Tuning a minibinder against a LytTR family regulator

The starting design is a helical minibinder of 77 residues that lays its second and third helices across the strands and neighboring loops of its target, a LytTR family transcriptional regulator from Emticicia. Every structure here is a computer model, and every effect on binding is a prediction drawn from such models, with nothing measured at the bench.

The target sequence, which may be one domain of the protein: MMIQEPLLQLGWRTKIDPFTILFMRADSNYTEVHLNNGNMILSATSLGRLAKRLPSCQFIRPNRSVLVNLDFLTEYQRRDKSIKLNNNEVIQVSRRRTKQVTRSINTY

The starting binder: DINYSPGERRRRQAFISRLLRAALRKYLKENPGATQAEKNEFAAGEIQKLYDNIPGMDRKYVRHAIRVAGQVFKASQ

A model of the two together, with the target as the first chain:
Amino acid sequence: MMIQEPLLQLGWRTKIDPFTILFMRADSNYTEVHLNNGNMILSATSLGRLAKRLPSCQFIRPNRSVLVNLDFLTEYQRRDKSIKLNNNEVIQVSRRRTKQVTRSINTY
Amino acid sequence: DINYSPGERRRRQAFISRLLRAALRKYLKENPGATQAEKNEFAAGEIQKLYDNIPGMDRKYVRHAIRVAGQVFKASQ
Repeated sequence: MMIQEPLLQLGWRTKIDPFTILFMRADSNYTEVHLNNGNMILSATSLGRLAKRLPSCQFIRPNRSVLVNLDFLTEYQRRDKSIKLNNNEVIQVSRRRTKQVTRSINTY
Repeated sequence: DINYSPGERRRRQAFISRLLRAALRKYLKENPGATQAEKNEFAAGEIQKLYDNIPGMDRKYVRHAIRVAGQVFKASQ
């Protein structure tokens, strides 16, 4: 039996490999899906609904507006409550989420 | 990389807005029973086409396009 990683559906005919996601950012009822190749795909699915379809061991939610793929995290500065991605994007970790983000990073 | 003056940015935003409004209004006319989810899906596709095909389109233009779509859908209620 072959087991394949499920694709994430972003729209009518748009499915992507979730491991190519660098990060996602919420804007109103839409989500910007930023890929590791630099491309962006706009989805009419909210960030919260997309996050539920993704493995929590792979993706963290540092704040209400952003979901991050741990494969591309390069720095976590706990005292500054910030994480840095391999594209040099800096994302703030909300105070409420600091403990969960720290646990997720430590167990990754 | 294309950097526009503030006036050029406004003109390009106005042009993008006109294209998007026309497509969305046509969609609404042809699909009067469309749900909000269906409307949002169509708008996301149209905004993606603009993003893919207009050089120098950045996140500010995408955000603007999202707001235009919201305005068109609200006016149609």

From helix 2, the binder's N40 and A44 rest against the target's Y30, I47 meets the target's L42, and Y51 meets its M40. The same helix makes hydrogen bonds to the target's backbone, with E41 reaching W12 and Q48 reaching M40 and L42. From helix 3, the binder's V62 touches the target's M40, I66 sits among its D27, Y30 and L42, and R67 forms a salt bridge with D27. The binder's R59 lies against the target's E32 and the similarly charged R25.

Each variant makes one change to the binder and is compared with the current lead, which at first is the starting design.

In the computational screen, N40D is predicted to leave binding about the same. The asparagine in helix 2 leans on the target's Y30. Aspartate, nearly identical in shape but negatively charged, keeps that contact and adds hydrogen bonds to the target's N29 and Y30. Such bonds may only repay the cost of drawing a charged group away from water. The change is not kept.

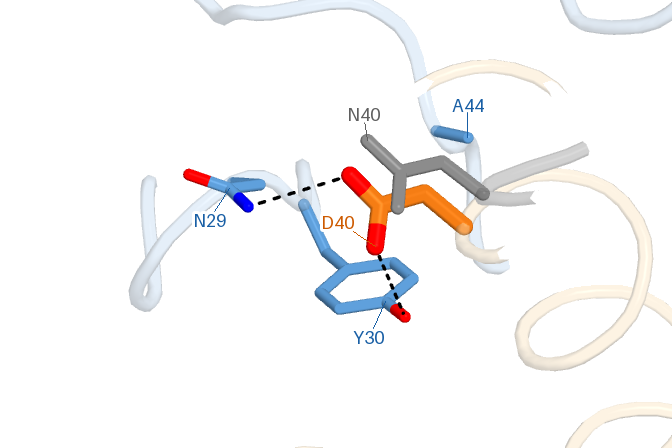
N40D beside the target's N29, Y30 and A44, with the old side chain in gray, the new one in orange and target residues in blue. These views use one predicted model apiece and draw its polar contacts as dashes; some don't hold up in repeat predictions, and the text doesn't count them.

When R67Y is modeled, the complex is essentially unaffected. The arginine in helix 3 pairs with the target's D27, whereas tyrosine finds no lasting partner. Giving up a salt bridge so cheaply suggests that this one contributes little, as is common for charge pairs exposed to water. The starting design remains the current lead.

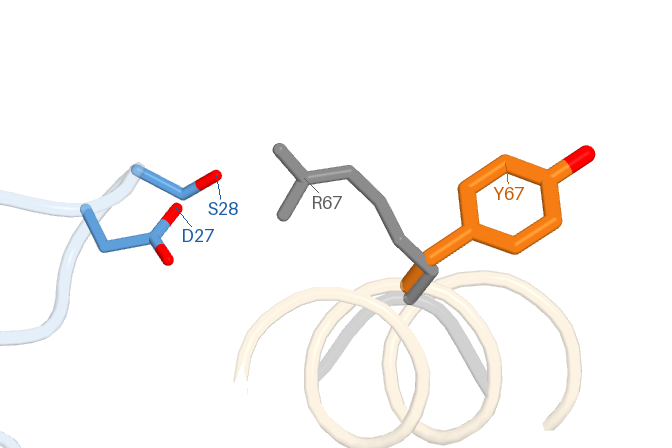
R67Y shown with the target's D27 and S28.

L19K, placed in the current lead, shifts predicted binding strongly for the better. The position is in helix 1, and neither leucine nor lysine holds a contact with the target, so the contacts do not explain the gain. Trading a greasy side chain for a charged one could alter how the binder's own helices settle, but that is conjecture. L19K is carried forward in the new lead.

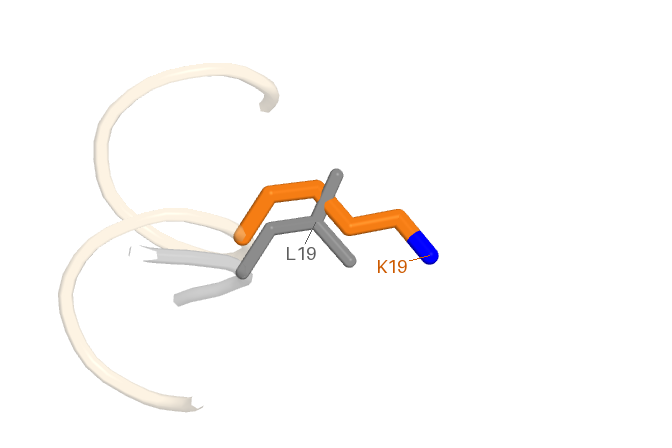
L19K, with no target residue near enough to be drawn.

The screen predicts that I66Y greatly weakens binding. The isoleucine in helix 3 fits against the target's D27, Y30 and L42, and with tyrosine in its place the model cannot settle on a reliable arrangement of the complex. There are therefore no new contacts to interpret, though a plausible reading is that the ring is too bulky for a spot that suits a compact, branched side chain. Isoleucine stays.

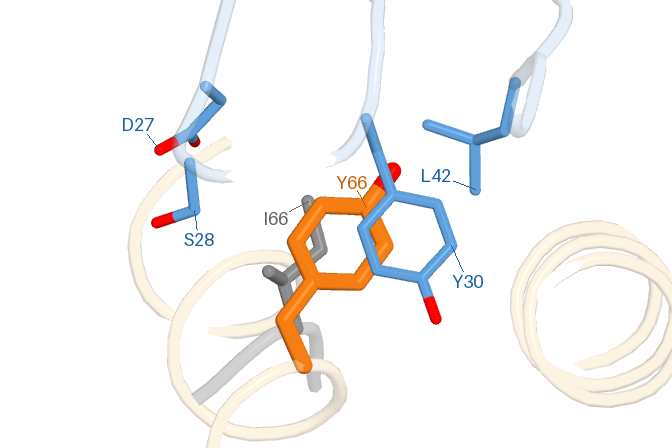
I66Y among the target's D27, S28, Y30 and L42.

Modeling N3D leaves the complex about as stable as before. This residue lies in a loop at the start of the binder and stays out of steady contact with the target as either asparagine or aspartate. The added negative charge has no evident partner, and the change is set aside.

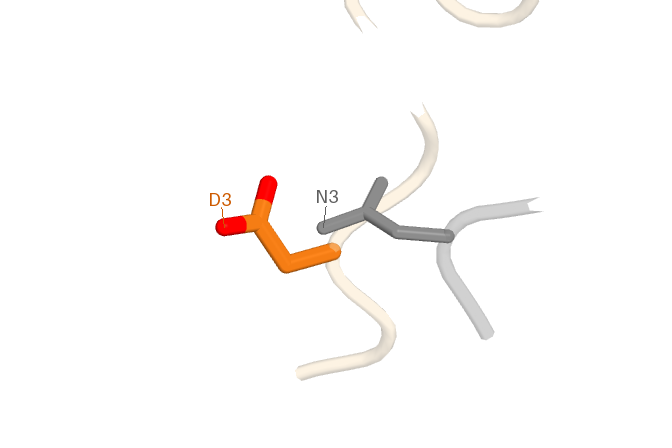
N3D, with no target residue in drawing range.

Introducing E41Y shifts predicted binding unfavorably. The glutamate in helix 2 nestles against the target's G11 and W12 and makes a hydrogen bond to the backbone of W12. Tyrosine still touches G11, reaches the target's A44 and forms a hydrogen bond with its T45, but it lets go of W12 altogether. The new contacts apparently do not make up for that hold on the loop. A carboxylate is a good acceptor for a backbone NH, a role that a longer, mostly hydrophobic tyrosine may struggle to fill. The current lead keeps E41.

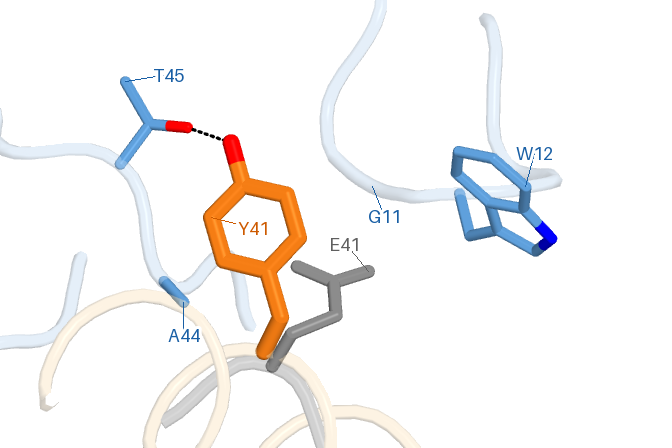
E41Y with the target's G11, W12, A44 and T45.

A14K is predicted to make little difference to binding. Alanine and lysine are both comfortable in a helix, and at this helix 1 position neither engages the target. The change is dropped.

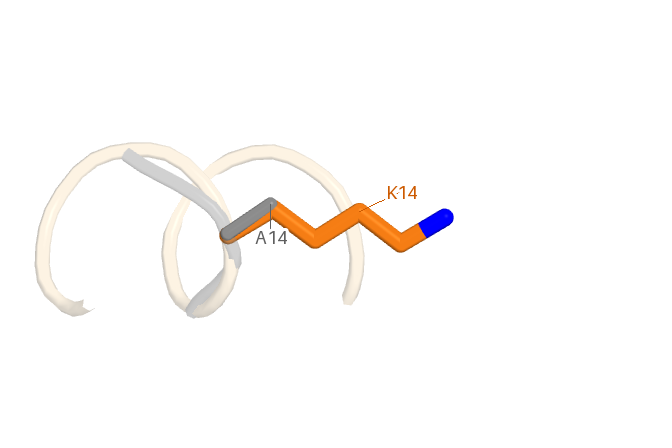
A14K, with no target residue close enough to show.

With A22K modeled, the complex is again largely unaffected. This is another helix 1 site with no stable target contact before or after the change. Together with A14K, it suggests that the benefit of L19K is particular to that position and does not come simply from adding positive charge to the helix. A22 is retained.

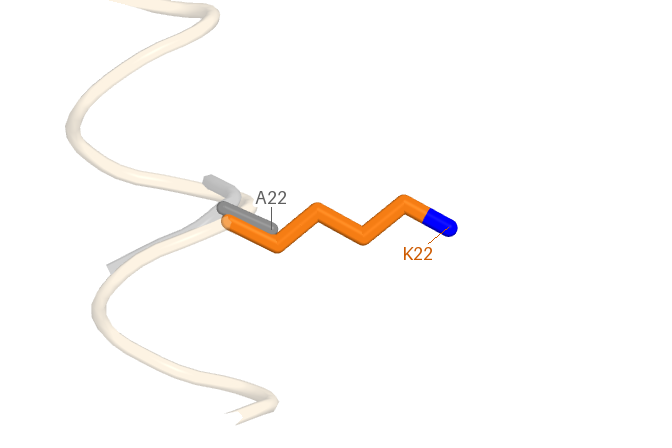
A22K, drawn without target residues because none is nearby.

N40D, now placed in the lead that carries L19K, leaves predicted binding roughly where it was. As before, aspartate preserves the asparagine's contact with the target's Y30 and adds hydrogen bonds to N29 and Y30. The altered background does not turn those bonds into an advantage, and the current lead stands.

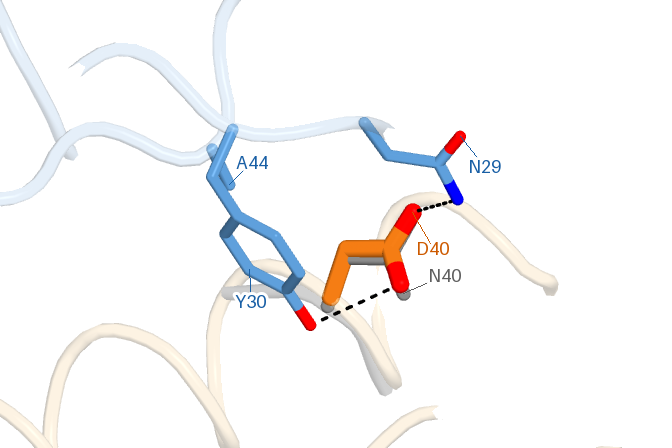
N40D in the L19K background, near the target's N29, Y30 and A44.

In the screen, Y61L is predicted to strengthen binding. The position is in helix 3, next to the binder's interface residue V62, yet neither tyrosine nor leucine keeps contact with the target. Leucine is smaller and favors helices more than tyrosine does, so it might help this helix sit well, though the contacts themselves offer no explanation. Y61L joins L19K in the current lead.

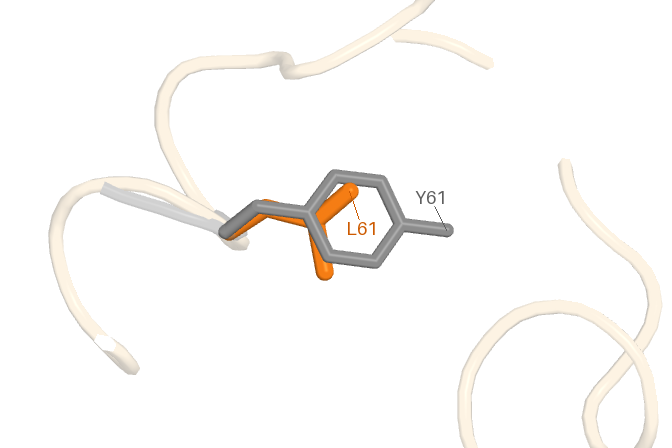
Y61L, with no target residue near enough to appear.

When I66Y is modeled in this updated lead, the complex is destabilized. This time there is an arrangement to inspect. Tyrosine retains the isoleucine's contacts with the target's D27, Y30 and L42, extends to S28 and E32, and makes a hydrogen bond to E32. The binder's R59 also gains a salt bridge with D27.

Elsewhere, however, the binder's N40 comes away from the target's Y30, E41 from G11, and V62 from M40. The larger ring seems to win local contacts by disturbing the fit of both helices, which agrees with its earlier result. The change is not adopted.

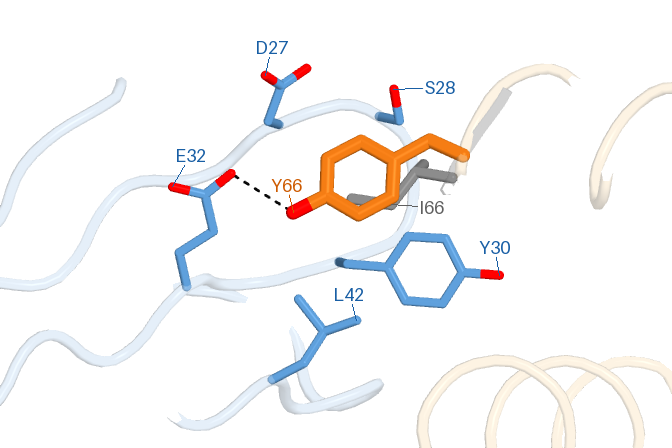
I66Y in the L19K/Y61L background, with the target's D27, S28, Y30, E32 and L42.

Adding N40D to the L19K/Y61L lead produces no clear shift in predicted binding. Aspartate again makes hydrogen bonds to the target's N29 and Y30, and here it rests against N29 as well as Y30. In each of these backgrounds, a better-connected side chain fails to give a better design. N40 remains.

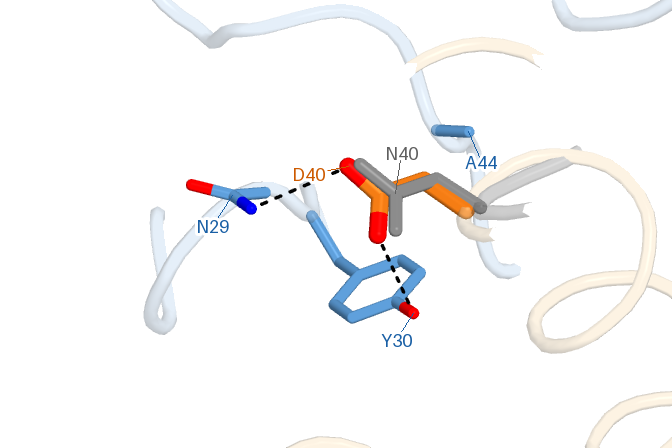
N40D in the L19K/Y61L background, beside the target's N29, Y30 and A44.

The screen predicts weaker binding for F73R. The phenylalanine, late in helix 3, only grazes the target's Y30, and arginine makes similarly faint contact with N29 and Y30. So small a difference in contacts hardly accounts for the loss. The ring may support the binder's own hydrophobic packing, or a positive charge may be unwelcome at this edge of the site. Phenylalanine is kept.

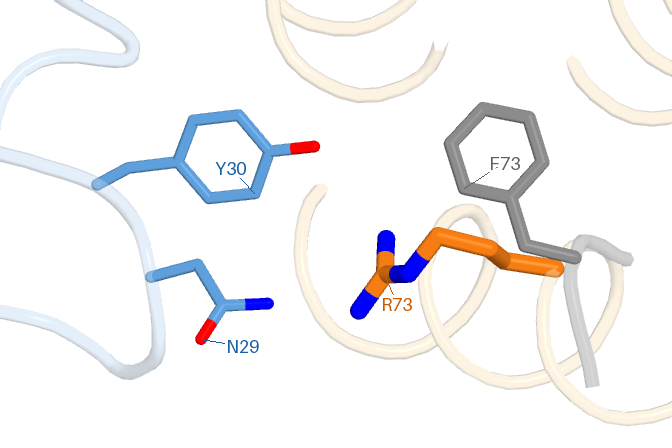
F73R near the target's N29 and Y30.

Modeling I66K gives a less stable complex. Lysine looks well matched to the surroundings, forming salt bridges with the target's D27 and E32 while still lying against Y30 and L42, as isoleucine does. But the binder's N40 loses touch with Y30, just as it does with tyrosine here. Both replacements are longer and more polar than isoleucine, which suggests that a snug hydrophobic fit matters more than reaching the nearby acids. The current lead keeps I66.

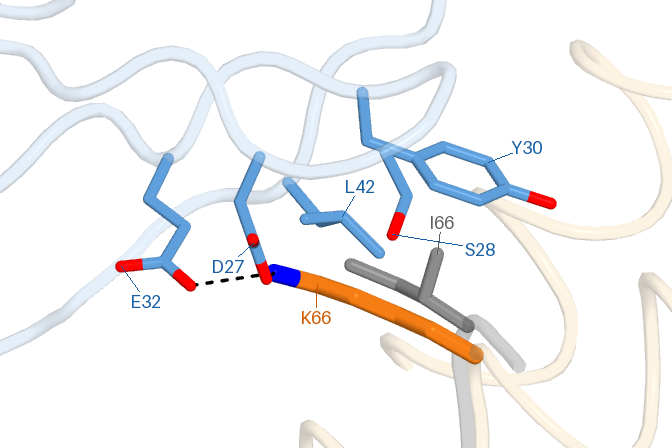
I66K among the target's D27, S28, Y30, E32 and L42.

G70K, placed in the current lead, leaves predicted binding about where it was. Glycine at this helix 3 position makes no steady contact, while lysine reaches the target's loop residue S28 and forms a hydrogen bond with it. There is evidently room for a long side chain, but pinning down a flexible lysine may cost as much as the bond returns. The change is not carried forward.

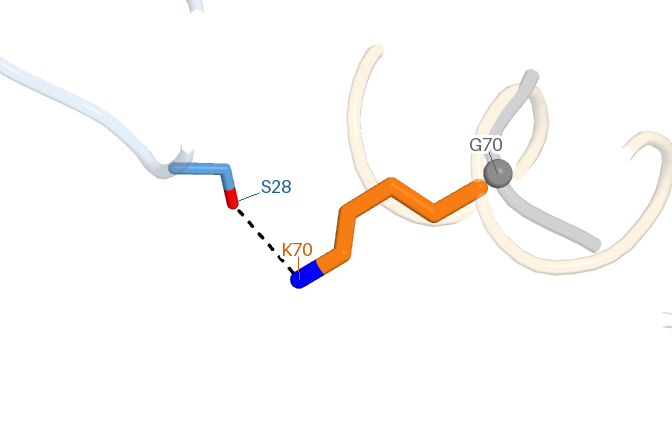
G70K next to the target's S28.

A75E is predicted to have little effect on binding. Near the end of helix 3, neither alanine nor glutamate holds on to the target, so the new charge probably just faces water. The current lead is unchanged.

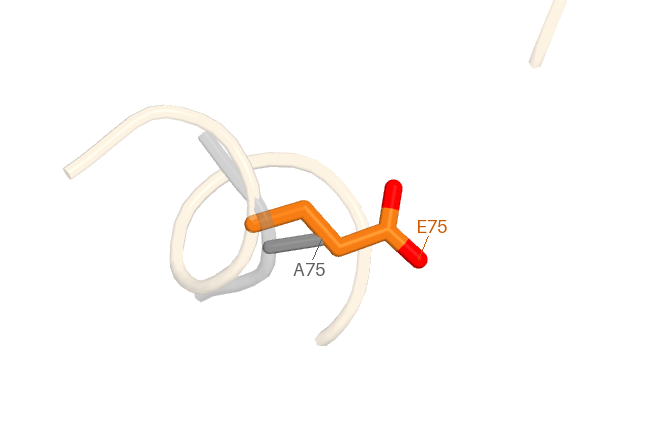
A75E, with no target residue close enough to be drawn.

The best design overall is L19K/Y61L. It is predicted to bind far better than the starting design, and its interface is modeled with confidence.

Its sequence: DINYSPGERRRRQAFISRKLRAALRKYLKENPGATQAEKNEFAAGEIQKLYDNIPGMDRKLVRHAIRVAGQVFKASQ

Although neither changed residue steadily touches the target, the modeled interface differs in detail from the start. The binder's E41 now sits against the target's G11 and W12, Y51 adds a hydrogen bond to the backbone of M40, and the binder's A44 meets L42 in place of the target's A44. The binder's R59 gains a salt bridge with the target's E89, while the pairing of R67 with D27 no longer appears. Which of these shifts matter, if any, is unresolved.

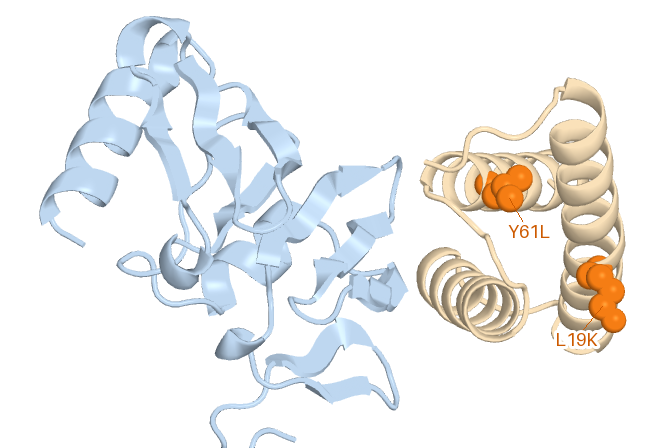
The whole final complex, with the target in pale blue, the binder in pale orange and the changed side chains K19 and L61 as orange spheres.

Against this target, the predictions favor a binder that covers the target's Y30, M40 and L42 with close-fitting, mostly hydrophobic side chains and makes hydrogen bonds to the backbone beside them. The clearest preferences are a compact isoleucine at binder position 66 and a glutamate at 41 to hold the target's W12 loop. The binder's A44, I47, Y51 and V62 complete the packing, Q48 bonds to the backbone of the target's M40 and L42, and R59 pairs with its E89, though none of these is tested by substitution. Position 40 accepts either asparagine or aspartate against the target's Y30.

The predictions argue against tyrosine or lysine at binder position 66, tyrosine at 41 and arginine in place of F73. They show no clear reward for extra hydrogen bonds to the target's S28, N29 and Y30, and little need for the salt bridge from R67. They do favor lysine at 19 and leucine at 61, so positions outside the contact surface deserve attention too.